Binder recognition of an ArsR-type helix-turn-helix protein

The site on this target, an HTH arsR-type domain-containing protein from Sphingomonadaceae, posed a problem of mixed chemistry. Its helices presented hydrophobic side chains beside amides, hydroxyls and arginines, so a binder had to cover nonpolar surface without stranding polar groups. All structures and binding changes described here were computed, not measured.

Target sequence: MNALQVMSALAQTSRFEAFRVLVDALPEGMASSDIAAAIDTTPNTMSAHLAILERAGLVSSEKIGRSVIYRAETSTAEGLSEFLAHACQRGRTARKRHPAA

Starting binder sequence: SSKSEAELFAELFEVYKKHNIKLDELIKEARKLGLSEKFIVKLYEKFDEKVEELAKKYGLDAKFIDKELEKVIEEIEEEIKEAA

A model of the two together, with the target as the first chain:
């Protein structure tokens, strides 16, 4: 399970905002420079952050002509959401089974 | 009392957030010193690889992961100083 890697990738403000912007841009996606402009960061910083997001499976890239277009992989975020939902359920079950808590 | 898995997850998220803020500050310093973008990408990769390693080995042990990431941040700071 890569939930922890996905969480760590989203634990940086610009990466979180880039992911949100890319979700809103589906299905077309965006070039790195457009993402950087949308969240007010530099292109070089955005490129480094996109590499980390891509390694975590949160975004994918495709070369279209001379442009590289990034798209959000919402299934990865949905997987983290499911992990968190289960973690919360286990917490409630554990507290109920151990009433002293 | 025991903490829930969700509470442990939240604590670990804050540890990652803290160290990402510190890393971003060091990256700004590296750019001011004129270090190449290739060098900077390697610093992000080093940090990310260590995060992945610690997550696999220590899971939700936020206190231990915090200490280990502090060491990685110190190593990155020294690499920047040596490269400048």
């Amino acid at each position: 399970m890569n939930a922890l890697q996905v969480m760590s990738a989203l634990a940086q403000t610009s990466r979180f905002e880039a992911f949100r912007v890319l979700v809103d841009a589906l299905p077309e996606g965006m070039a790195s420079s457009d993402i950087a402009a949308a969240i007010d960061t530099t292109p070089n910083t955005m490129s480094a952050h996109l590499a980390i997001l891509e390694r975590a499976g949160l975004v994918s890239s495709e070369k279209i002509g001379r442009s590289v277009i990034y798209r959000a992989e919402t299934s990865t975020a949905e997987g983290l959401s499911e992990f968190l939902a289960h973690a919360c359920q286990r917490g409630r079950t554990a507290r109920k089974r151990h009433p002293a808590a | 009392s025991s903490k829930s898995e969700a509470e442990l997850f939240a604590e670990l998220f804050e540890v990652y957030k803290k160290h990402n803020i510190k890393l971003d500050e060091l990256i700004k310093e590296a750019r001011k010193l004129g270090l190449s973008e290739k060098f900077i990408v390697k610093l992000y990769e080093k940090f990310d690889e260590k995060v992945e390693e610690l997550a696999k080995k220590y899971g939700l042990d936020a206190k231990f992961i915090d200490k280990e990431l502090e060491k990685v941040i110190e190593e990155i700071e020294e690499e920047i100083k040596e490269a400048a």

The helical, 84-residue minibinder met the target through its first two helices. Each trial made replacements in the working design, the best binder up to that point, and was judged against it.

1. L12F+E37V+E45Q+A55H altered binder Leu12, Glu37 and Ala55, which lay against target Met7, Asn44 and Leu4, respectively, and Glu45, which had no steady partner. Binding by this variant was predicted to trail that of the working design by far. No reliable pose emerged. Larger rings at 12 and 55 may have crowded the interface, but no replacement was tested alone.

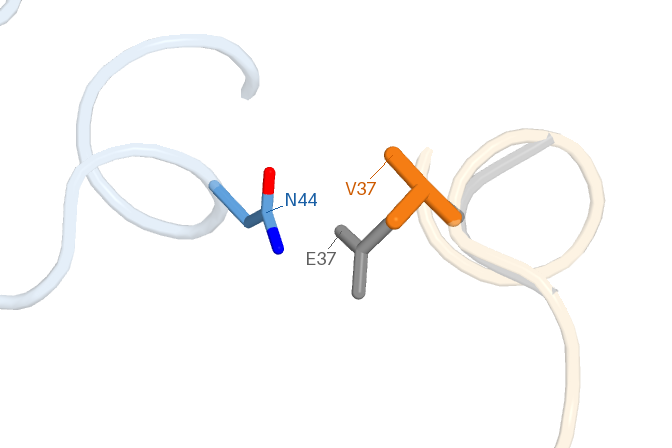
E37V near target Asn44, overlaid on the earlier pose, with the old side chain gray, the new one orange and target residues blue. Only one of the repeated predictions is pictured each time, with dashes for its possible hydrogen bonds; the text counts only contacts that most of the models share.

2. E5W+A6W+N20D+E52H changed binder Glu5, which touched target Ala87 and paired with Arg90; Ala6, which met target Cys88; Asn20, which met target Gln12 and hydrogen-bonded to Arg15; and Glu52, which grazed target Gln5. The predicted consequence was much worse binding. The complex could not be modelled confidently, perhaps because adjacent tryptophans demanded too much room while removing a salt bridge.

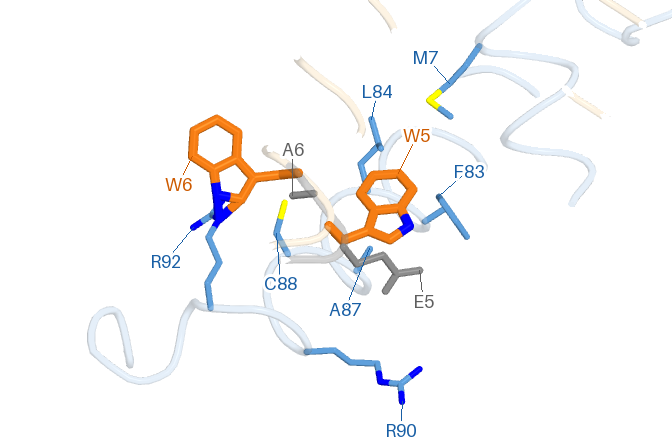
E5W+A6W near target Ala87, Cys88 and Arg90.

3. D24T+E37H replaced binder Asp24, hydrogen-bonded to target Gln12, and Glu37, which rested on target Asn44. This form was predicted to grip the target far less tightly. Its placement was uncertain. Both replacements removed carboxylates, good hydrogen-bond acceptors that plausibly suited this polar region.

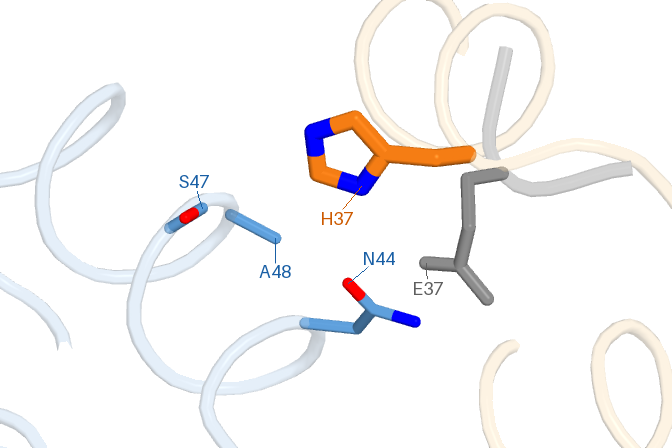
E37H beside target Asn44, Ser47 and Ala48.

4. K17L+N20R changed binder Lys17, which brushed target Ala11, and Asn20, the partner of target Gln12 and Arg15. Predicted binding fell far short of the working design's. No dependable pose was found. A long cation at 20 might have been repelled by target Arg15, although the leucine could also have contributed.

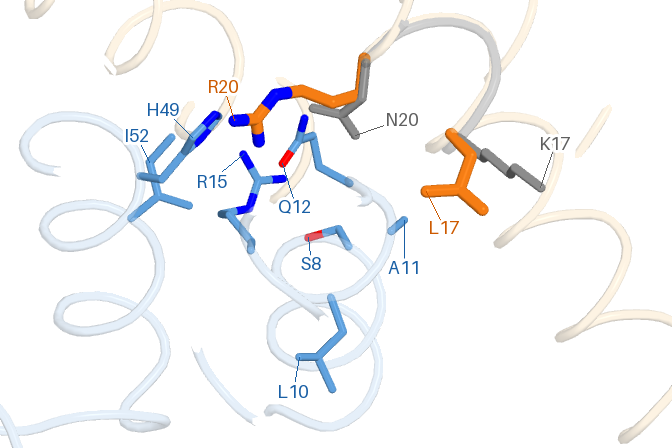
K17L+N20R on the earlier pose, near target Ala11, Gln12 and Arg15.

5. A6L+F13I+K17W+E37V altered binder Ala6 at target Cys88, Phe13 at target Met7 and Ala11, Lys17 at the edge of that same alanine, and Glu37 at target Asn44. In the model, binding worsened greatly. The binder found no convincing position. Every new residue was hydrophobic, suggesting that nonpolar character could not substitute for matching shape.

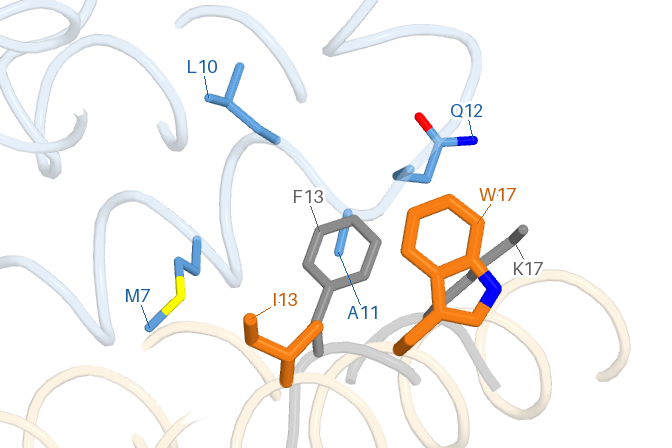
F13I+K17W near target Met7, Ala11 and Gln12.

6. F9D+R31E+D48T+I73M replaced binder Phe9, set among target Leu4, Met7, Phe83 and Leu84; Arg31, which met target Asn44 and hydrogen-bonded to Thr45; Asp48, which touched target Ile52 and paired with Arg55; and Ile73, which had no regular contact. This form was expected to grip less tightly. Its pose was unresolved. Burying aspartate among hydrophobic residues was a likely cost, as was giving up polar partnerships.

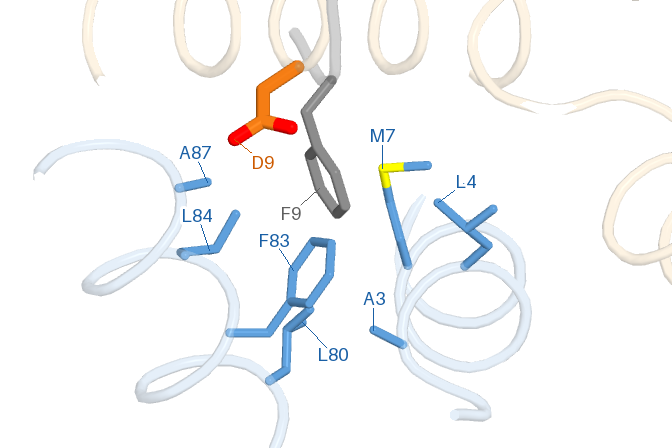
F9D on the earlier pose, among target Leu4, Met7, Phe83 and Leu84.

7. K17R+N20D changed binder Lys17, barely touching target Ala11, and Asn20, beside target Gln12 and Arg15. Binding by the variant was computed to lag far behind that of the working design. No trustworthy pose resulted. Aspartate might have paired with target Arg15, but it lacked asparagine's hydrogen-bond donor, which may have mattered more.

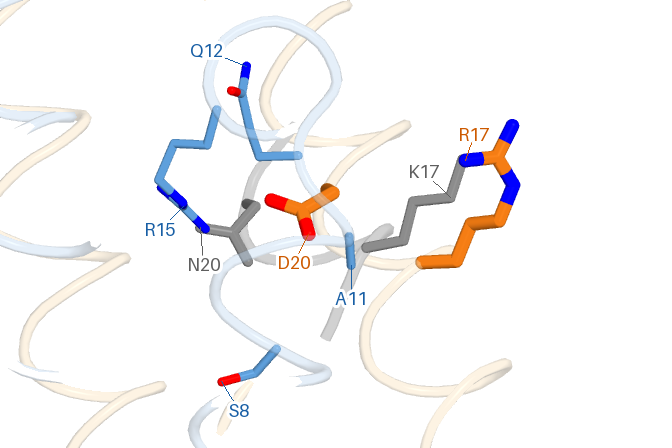
K17R+N20D near target Ala11, Gln12 and Arg15.

8. S4F+E37R replaced binder Ser4, a loop residue skimming target Gly91, and Glu37, which lay on target Asn44. The modelled effect was a large loss of binding. Without a secure pose, the added bulk at 4 and the charge reversal at 37 both remained possible causes.

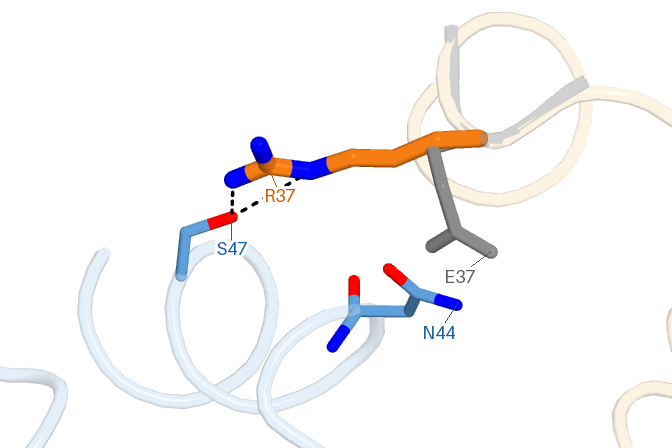
E37R beside target Asn44 and Ser47.

9. F9L+E52T changed binder Phe9, in the patch formed by target Leu4, Met7, Phe83 and Leu84, and Glu52, which grazed target Gln5. This form was predicted to grip far more tightly and became the working design. Binder Leu9 retained target Met7 and Phe83, Thr52 still only grazed target Gln5, and binder Leu12 and Tyr16 left target Met7. The smaller leucine may have let the first helix seat better while keeping the patch covered, though a contribution from Thr52 could not be excluded.

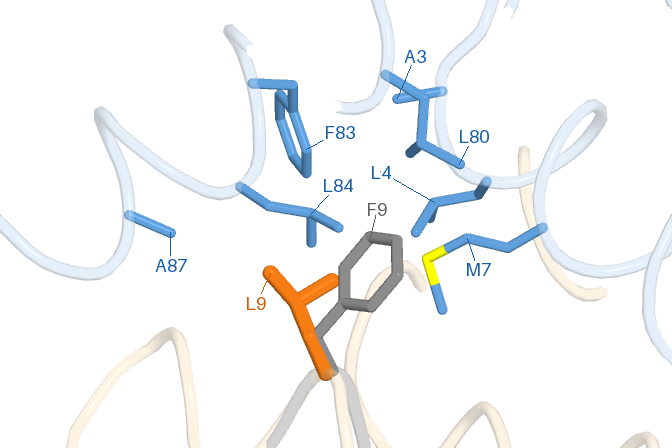
F9L among target Leu4, Met7, Phe83 and Leu84.

10. E5A+Y16I+N20A+R31E altered binder Glu5, paired with target Arg90; Tyr16, on target Ser8; Asn20, now hydrogen-bonded to the backbone of target Ala11; and Arg31, bonded to target Thr42 and Thr45. Predicted binding trailed that of the working design. Binder Ile16 reached target Leu4 and Met7 as well as Ser8, but Ala5 lost the salt bridge, Ala20 scarcely met target Ala11, and Glu31 disengaged. Extra packing, and a new bond from binder Glu37 to the target Thr45 backbone, apparently did not repay those losses.

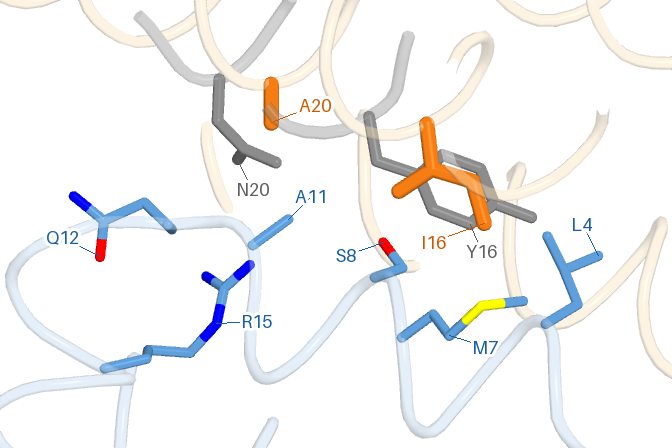
Y16I+N20A near target Leu4, Met7, Ser8, Ala11 and Gln12.

11. S4Y+N20Q changed binder Ser4, at the fringe of target Gly91, and Asn20, which bonded to the target Ala11 backbone and touched Gln12. The computed result was much poorer binding. No pose was assigned with confidence. Glutamine's extra methylene may have misplaced the amide, or an aromatic ring at 4, also present in trial 8, may have been unwelcome.

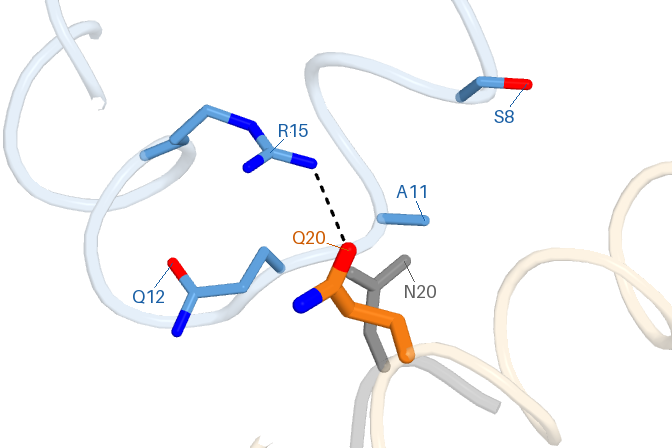
N20Q near target Ala11, Gln12 and Arg15.

12. L12F+Y16R+A55V+G59I replaced binder Leu12, Ala55 and loop residue Gly59, all on or near target Leu4, and Tyr16, on target Ser8. This form was predicted to hold the target far more loosely. Its position could not be established. Simultaneous enlargements around one leucine may have overfilled the space, and arginine brought charge close to nonpolar surface.

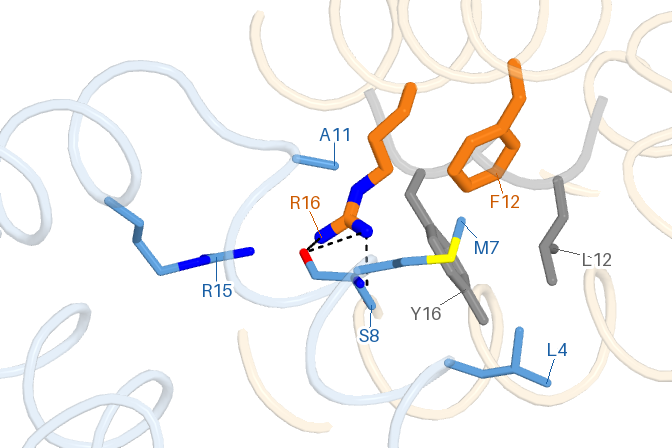
L12F+Y16R near target Leu4, Met7 and Ser8.

13. S2N+V51T changed binder Ser2, a loop residue with no steady partner, and Val51, which brushed target Ser8. Binding by this variant was predicted to surpass that of the working design, which it replaced. Binder Asn2 stayed clear of the target, and Thr51 only brushed the same serine. A hydroxyl might have suited that polar neighbor, but the contacts did not explain the gain.

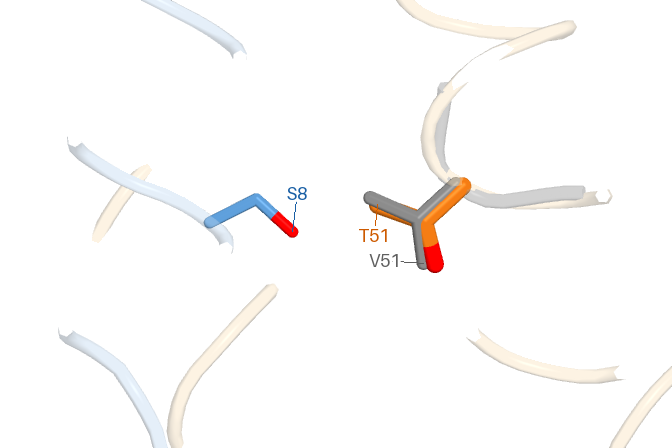
V51T beside target Ser8.

14. Y16L+D61N replaced binder Tyr16, resting on target Ser8, and Asp61, a loop residue without lasting target contact. In the prediction, binding worsened. Binder Leu16 still met target Ser8 and Asn61 made no steady contact, but binder Asn20 lost its hydrogen bond to the target Ala11 backbone. That indirect loss was a plausible cause, although it could not be traced to either replacement.

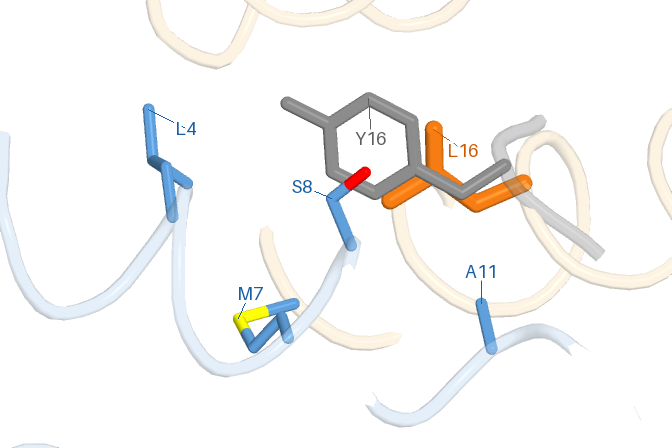
Y16L near target Leu4, Met7, Ser8 and Ala11.

15. Y16L+I27V+A55L+D66E changed binder Tyr16 at target Ser8, Ala55 at target Leu4, and Ile27 and Asp66, neither steadily in contact. This form was predicted to grip more tightly and was carried forward. Binder Leu16 and Leu55 kept their partners, Val27 and Glu66 stayed off the target, and the Asn20 backbone bond survived. Leucine at 55 may have covered target Leu4 more fully, though its effect was not isolated. Y16L had now appeared in both a loss and a gain, so its company evidently mattered.

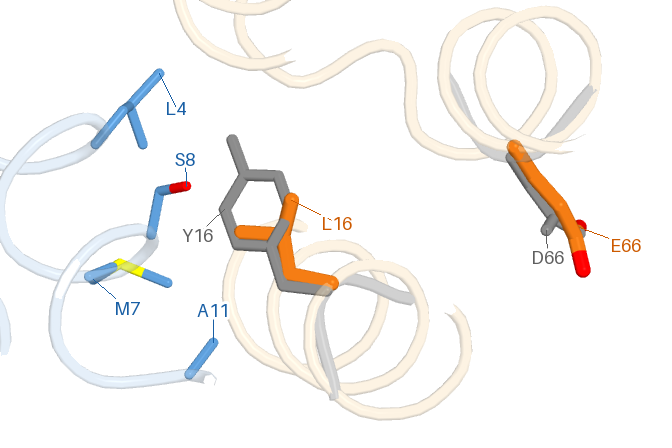
Y16L+D66E, with target Leu4, Met7, Ser8 and Ala11.

16. L9D+E49L replaced binder Leu9, against target Met7 and Phe83, and Glu49, which had no consistent partner. Predicted binding fell far below that of the working design. Binder Asp9 touched only target Leu84, Leu49 made no steady contact, and binder Lys17 slipped off target Ala11. As in trial 6, the likely penalty was stripping water from a carboxylate in hydrophobic surroundings.

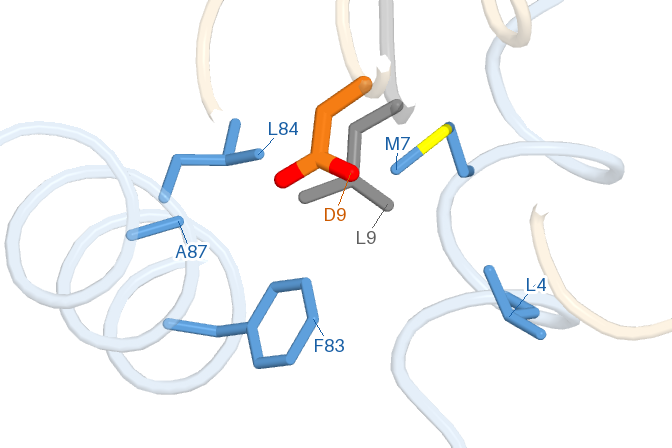
L9D among target Met7, Phe83 and Leu84.

17. K17V+E37Y+D48Y+G59I altered binder Lys17, on target Ala11; Glu37, now hydrogen-bonded to target Thr42 and Thr45; Asp48, on target Ile52 and paired with Arg55; and Gly59, near target Leu4. Modelled binding deteriorated sharply. Binder Val17 kept its partner, Ile59 had none, and Tyr37 exchanged the threonine bonds for packing on target Asn44. Binder Tyr48 bonded to the target Gln5 backbone and touched Ser8, Ala9 and Ile52, while binder Glu49 took over the salt bridge. These gains seemingly could not offset the lost bonds and the withdrawal of binder Leu9, Val41 and Tyr44 from target Met7, Asn44 and Thr45, respectively.

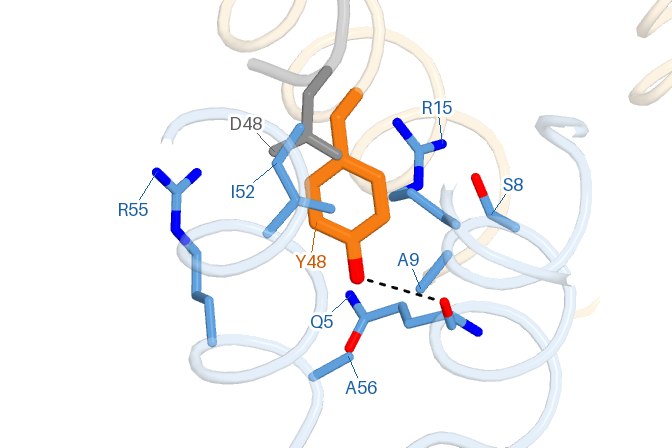
D48Y near target Gln5, Ser8, Ala9, Ile52 and Arg55.

18. E7R+G59M changed binder Glu7, salt-bridged to target Arg95, and Gly59, which skimmed target Leu4. This form was predicted to grip far less tightly. No credible pose was obtained. The charge reversal probably turned attraction into repulsion, and the loop may have needed glycine's flexibility.

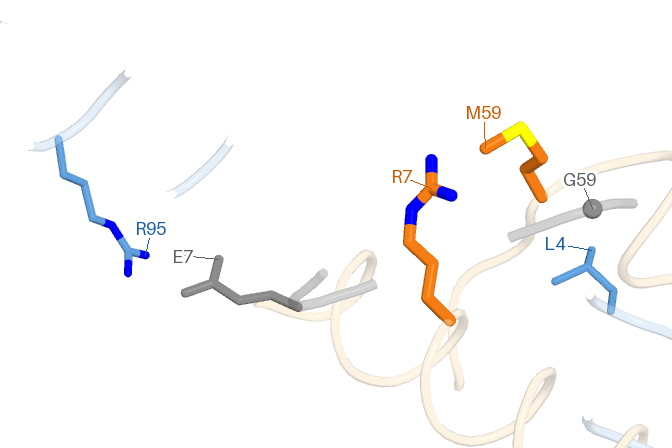
E7R+G59M on the earlier pose, near target Arg95 and Leu4.

The best design came from trial 15 and carried S2N+F9L+Y16L+I27V+V51T+E52T+A55L+D66E. It had a confidently modelled interface and was predicted to bind far better than the starting binder.

Final binder sequence: SNKSEAELLAELFEVLKKHNIKLDELVKEARKLGLSEKFIVKLYEKFDEKTTELLKKYGLDAKFIEKELEKVIEEIEEEIKEAA

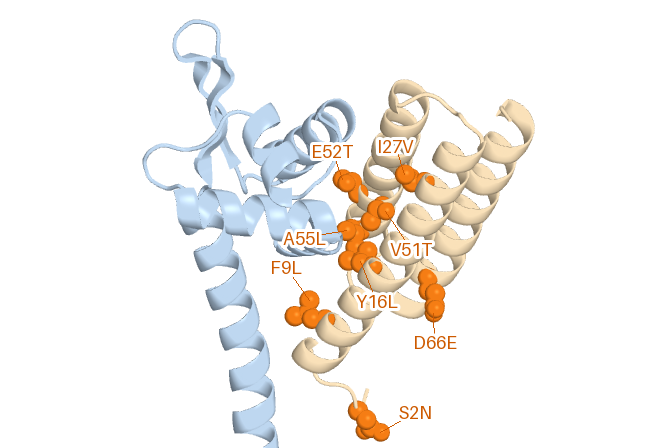
The final complex, with the target pale blue, the binder pale orange and side chains differing from the start as orange spheres.

The predictions favored a closely fitted hydrophobic cluster supported by polar contacts, although replacements were always tested in groups. In the cluster, binder Leu9 met target Met7 and Phe83, Phe13 covered target Met7 and Ala11, and Leu12, Leu55 and Leu60 gathered around target Leu4. Small Ala6 fitted against target Ala87 and Cys88, while Tyr44 lay on target Thr45 and His49.

Among polar groups, the predictions favored acids at binder positions 5, 7 and 48, facing target Arg90, Arg95 and Arg55. They also favored keeping the short amide of binder Asn20 at the target Ala11 backbone, Asp24 at target Gln12, and Arg31 and Glu37 at the target's Thr42 and Thr45 region. The changes to avoid, judging by predicted binding, were a carboxylate at binder position 9, bulky residues at 4, 6 or 59, phenylalanine at 12, any tested replacement of Asn20 or Glu37, and trading hydrogen bonds or salt bridges for extra packing.